Biochemist: The target is a MarR family winged helix-turn-helix transcriptional regulator from Burkholderiales.

Target sequence: MNDQAGSGHIDLRDQPGHLIRRAHQIAIAVFHHHLGREVTPIQYAVLRILQDSPGIDQVTLARQAALDTSTTADIAARLDAKGWIERQVLARGQRSLRLTPQGAAILAELVPAIRSVQAELLGRLADDEQAELLRLLRKFAGEDAAADE

Starting minibinder: SSLSPSEKAEIDALYEAIKTLLAILMINTWHEYKEVGGKGPEGERLERQYQELQRAYRAAQERQKAFRQ

Structural biologist: All structures and changes in binding here are computer predictions, not laboratory measurements.

Biochemist: What do I24F and I27V do in the binder's first helix?

Structural biologist: I24 rests against target A27 and P41, and I27 against target P41, Y44, A45 and I114. The candidate ranks lower, so the starting design remains the parent. No reliable binding arrangement emerges. The ring may crowd its site, or valine may leave a gap.

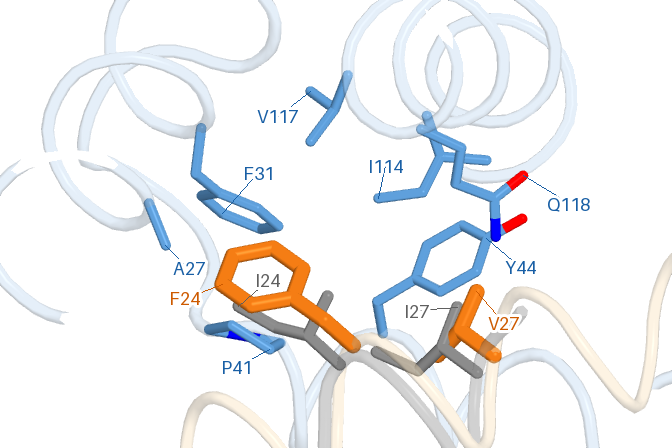
I24F and I27V near target A27, P41 and Y44, with old side chains gray, new ones orange and target residues blue. Each close-up shows one of several predicted models, with close polar atoms joined by dashes; only those that persist from model to model count as bonds in the text.

Biochemist: How about L25F with N28I?

Structural biologist: L25 only grazes target L122 and L137, while N28 touches L122 and hydrogen-bonds to target Q118. Computed binding goes up sharply, making this the parent. F25 nestles among target L122, L133, L134 and L137, and I28 keeps both of asparagine's neighbors without the hydrogen bond. Together they probably cover this greasy patch more fully.

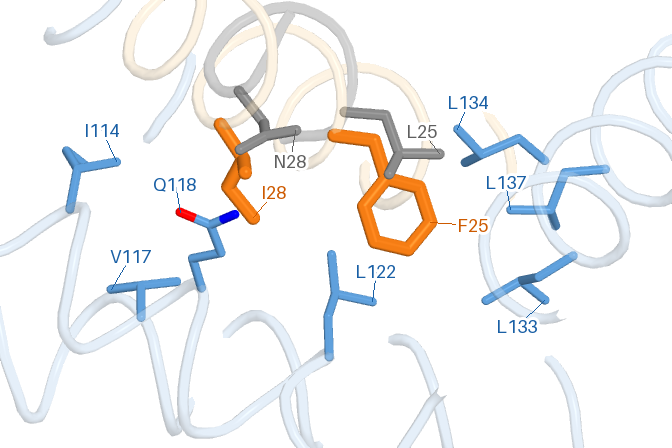
L25F and N28I beside target Q118, L122, L133 and L137.

Biochemist: What follows from adding H31Y and E32A?

Structural biologist: H31 lies against target V111 and I114, and E32 hydrogen-bonds to target Q118. The pair is predicted to stabilize the complex, and both swaps carry forward. Y31 extends its contacts to target R48 and L110, while A32 has no lasting partner. The larger ring plausibly helps, though its effect isn't isolated.

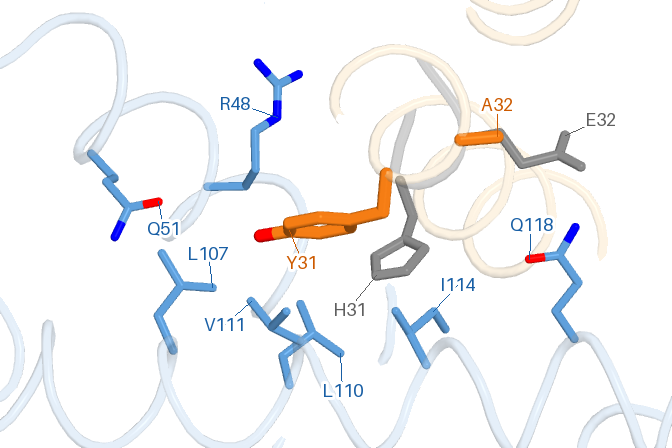
H31Y and E32A near target R48, L110, V111 and Q118.

Biochemist: And L14N, plus A59I and Q61N in the second helix?

Structural biologist: L14 brushes target L12, G17 and R21, and A59 skims target A141. Q61 touches target L67 and hydrogen-bonds to the backbone of D68. Predicted affinity is higher, so all three join the parent. N14 hydrogen-bonds to target R21 and N61 to T71, while I59 meets target G142 and E143. Firmer contacts around the rim may account for the gain.

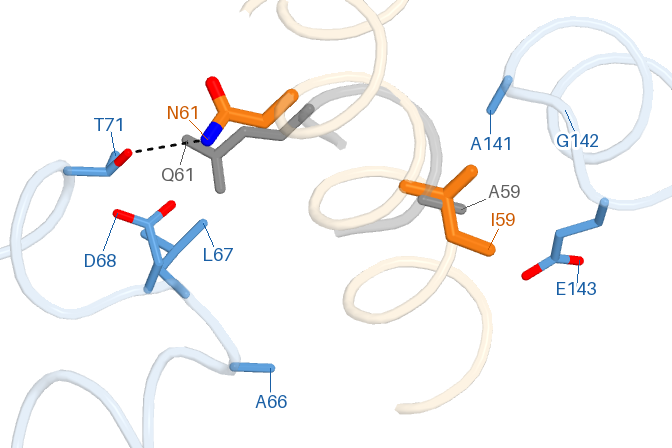
Q61N and A59I near target T71, G142 and E143.

Biochemist: What happens with A17P, I18P and A60P?

Structural biologist: The original residues contact target H24, F140 and A141, respectively. These swaps are predicted to be severely damaging, and the binder finds no dependable placement. Proline cannot donate a backbone hydrogen bond, so it likely disrupts both helices.

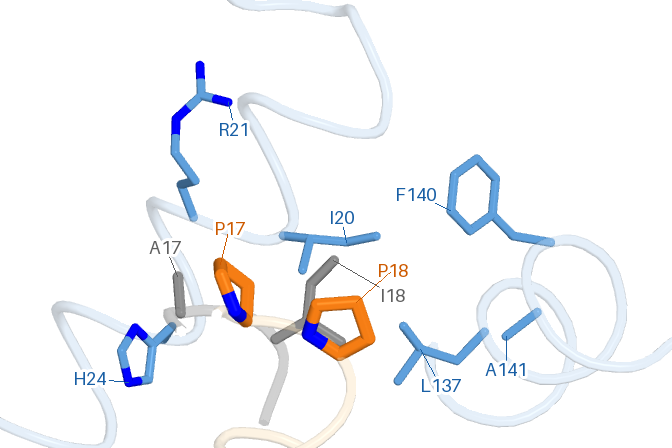
I18P and A17P near target H24 and F140.

Biochemist: What about L21A and L22M?

Structural biologist: L21 sits against target A23, H24 and L137, and L22 also touches L137. Computed binding drops steeply, leaving the interface uncertain. Alanine may leave a cavity, although methionine could contribute too.

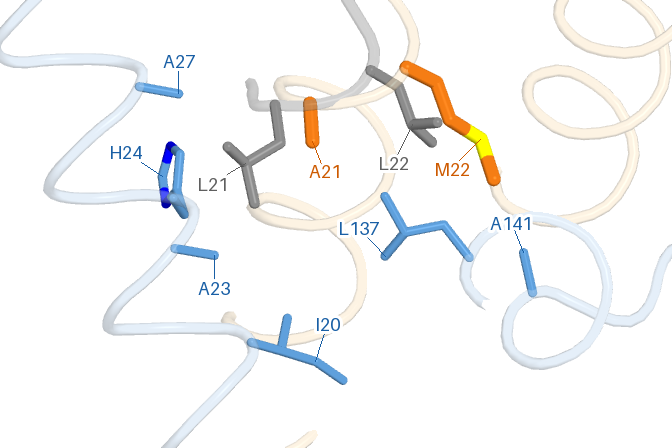
L21A and L22M near target A23, H24 and L137.

Biochemist: How does Y31F fare alongside E52S?

Structural biologist: Y31 contacts target R48, L110, V111 and I114, and E52 forms a salt bridge with target R138. This candidate ranks far lower. The phenylalanine touches only target I114 and R115, and S52 makes a hydrogen bond in place of the bridge. Tyrosine's hydroxyl may help position the ring, but either swap could be responsible.

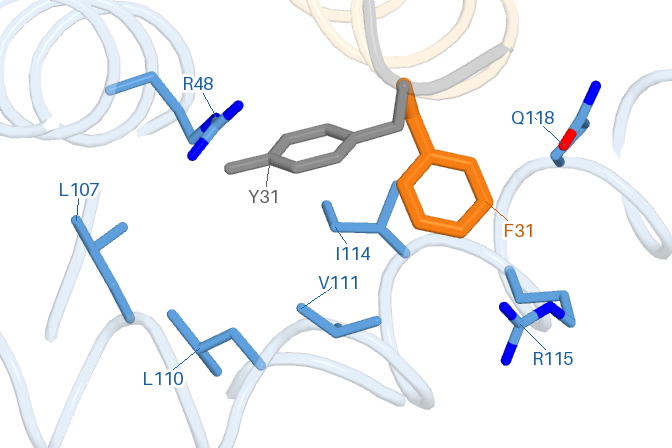
Y31F near target R48, L110, I114 and R115.

Biochemist: Suppose the swaps are W30L, Y31D and R58Q?

Structural biologist: W30 leans on target R48, Y31 spans R48 and the nonpolar patch around target I114, and R58 touches target A66. Predicted affinity is much lower. L30 still meets R48, but Q58 scarcely reaches A66. D31 gains a salt bridge to R48 and a hydrogen bond to target Y44, yet loses L110 and V111. Those polar bonds may not repay the lost aromatic surface.

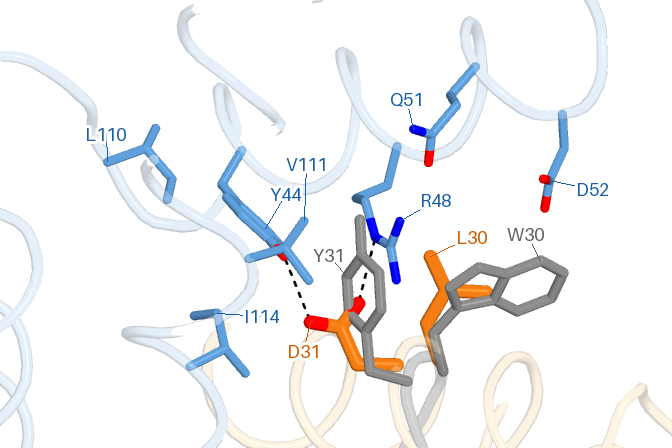
Y31D and W30L near target Y44, R48 and I114.

Biochemist: And Y31D with I27K and K65R?

Structural biologist: Besides Y31's contacts, this involves I27, against target P41, L110 and I114, and K65, which bridges to target D68 and hydrogen-bonds to S70. The combination is predicted to destabilize the complex greatly. No trustworthy pose results, perhaps because two charges now face a largely hydrophobic surface.

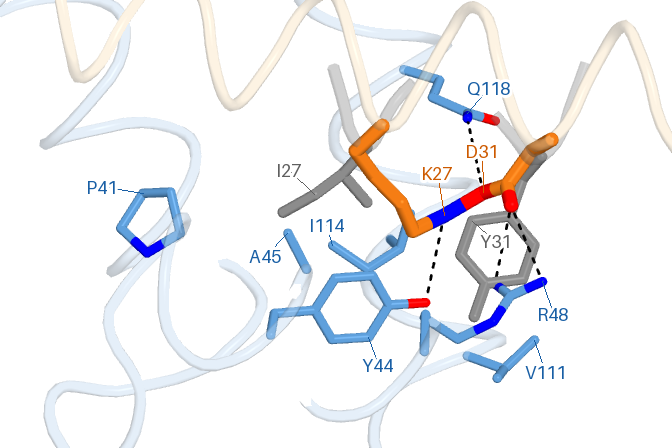
I27K and Y31D near target P41, R48 and I114.

Biochemist: Where do L21Q, L53W and K65S lead?

Structural biologist: L21 contacts target A23, H24 and L137, L53 touches target L134, and K65 binds target D68 and S70. Computed binding goes far down, with no clear docking arrangement. A buried amide, an oversized ring or a lost salt bridge could each contribute.

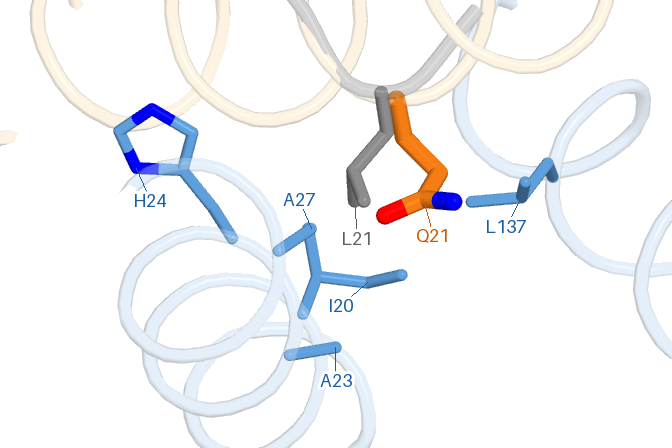
L21Q laid onto the parent's pose, near target A23, H24 and L137.

Biochemist: What of N14W, Q54I and N61H?

Structural biologist: All three original residues make hydrogen bonds: N14 to target R21, Q54 to the backbone of target Q64, and N61 to target T71. The candidate ranks much lower. W14 lies against target G17, I20 and F140, I54 retains only a contact with target A66, and H61 still bonds to T71. The bonds to R21 and Q64 vanish, as does binder K65's to target S70, suggesting that added bulk poorly replaces these polar links.

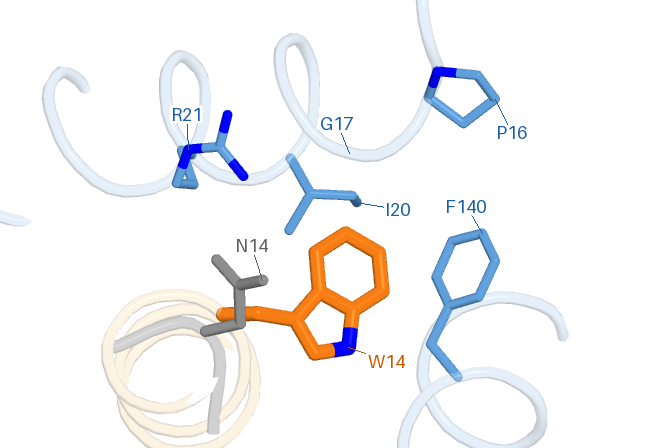
N14W near target G17, I20, R21 and F140.

Biochemist: How do I18L and L21N compare with the parent?

Structural biologist: I18 touches target F140, and L21 lies against target A23, H24 and L137. The pair is predicted to be highly damaging. L18 keeps F140 and adds target L137 and A141, but N21 loses A23, and several contacts farther along the helix disappear. A polar amide probably suits leucine's site poorly.

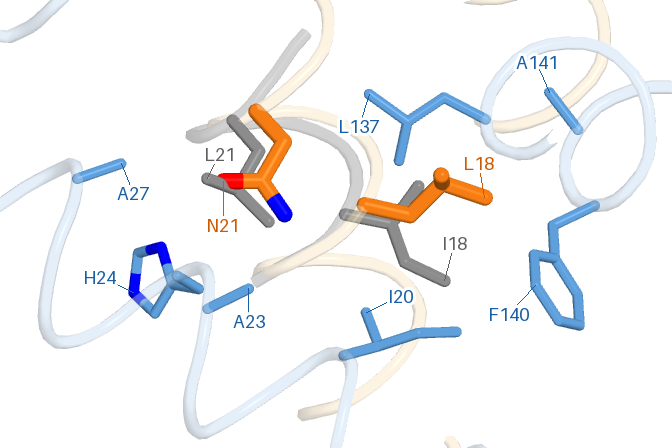
L21N and I18L near target A23, L137 and F140.

Biochemist: And L21N paired with E35F?

Structural biologist: L21 has those same neighbors, whereas E35 has no persistent target partner. Predicted affinity is far lower, and the binder's position is unresolved. The recurring losses point toward position 21, though it never changes alone.

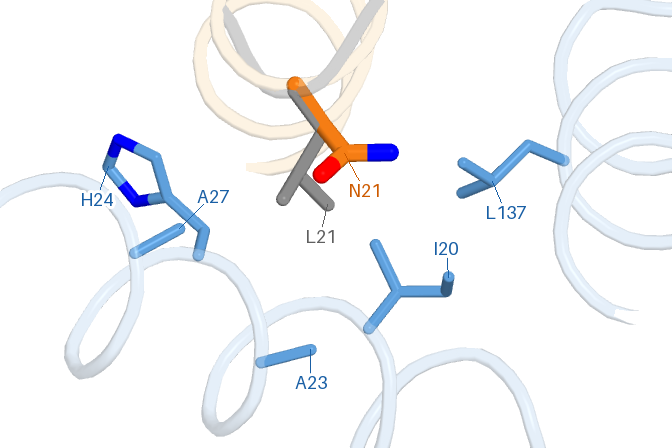
L21N laid onto the parent's pose, near target A23, H24 and L137.

Biochemist: What do E35A and A60Q bring?

Structural biologist: E35 makes no regular contact, and A60 touches target A141. The swaps are predicted to be tolerated, with little change, and the parent stays. A35 remains unengaged, while Q60 adds a hydrogen bond to A141's backbone. Lost contacts with target R138 and G142 may offset it.

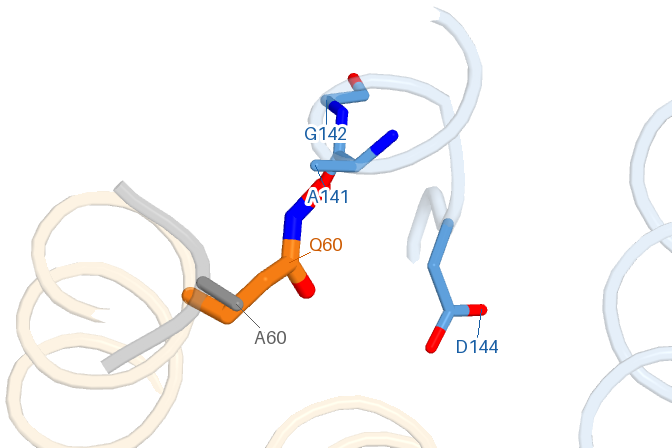
A60Q beside target A141 and G142.

Biochemist: What about E52R and R55L?

Structural biologist: E52 and R55 form salt bridges with target R138 and E143, respectively. Computed binding is essentially unchanged, and neither swap is kept. R52 lies against R138 despite their like charges, and L55 has no consistent partner. Both bridges seem dispensable, perhaps because water competes for these charges. That also casts suspicion on Y31F in its earlier pairing with E52S.

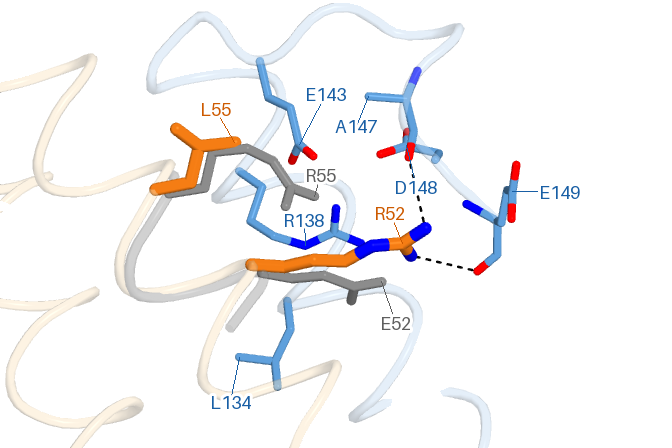
E52R and R55L near target R138 and E143.

Biochemist: And L21F with A56V?

Structural biologist: L21 meets target A23, H24 and L137, and A56 touches target R138. The candidate ranks lower. F21 keeps L137 but trades the others for target A27 and L133. V56 shifts to target A141, while binder I59 and A60 lose contacts. The extra bulk may disturb a close fit.

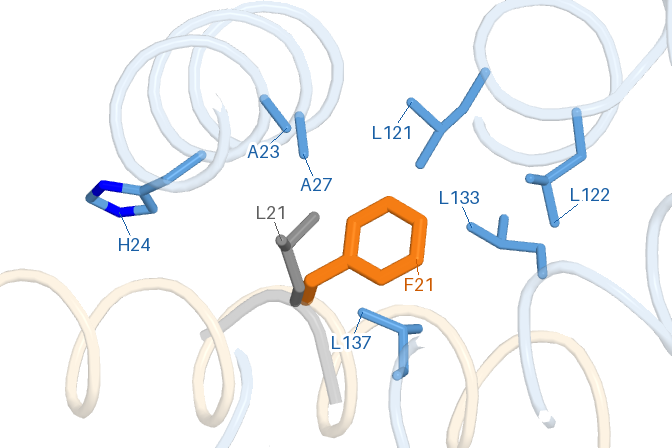
L21F near target A23, H24, A27, L133 and L137.

Biochemist: Which design is best overall?

Structural biologist: The one carrying L14N, L25F, N28I, H31Y, E32A, A59I and Q61N. It ranks far higher than the start, with a confidently predicted interface.

Final sequence: SSLSPSEKAEIDANYEAIKTLLAIFMIITWYAYKEVGGKGPEGERLERQYQELQRAYRIANERQKAFRQ

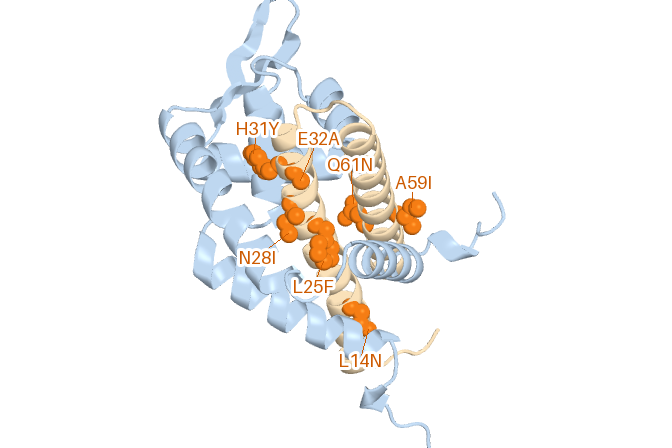
The final complex, with the target pale blue, the binder pale orange and side chains that differ from the start as orange spheres.

Biochemist: So what does this target want from a binder?

Structural biologist: The predictions favor a well-fitted hydrophobic face on the first helix. That means leucine at 21 against target A23, H24 and L137, isoleucines at 24 and 27 around target P41, phenylalanine at 25 against target L133 and L137, and isoleucine at 28 beside target I114 and Q118. Tyrosine at 31 spans target R48 and the neighboring nonpolar patch.

Around the rim, they favor hydrogen-bonding side chains at 14, 54 and 61, plus isoleucine at 59. Positions 35, 52, 55 and 60 allow some variation. They disfavor prolines within the helices, charges at 27 or 31, and smaller, polar or bulkier replacements for L21. Since the swaps come in groups, each preference at a single position remains an inference.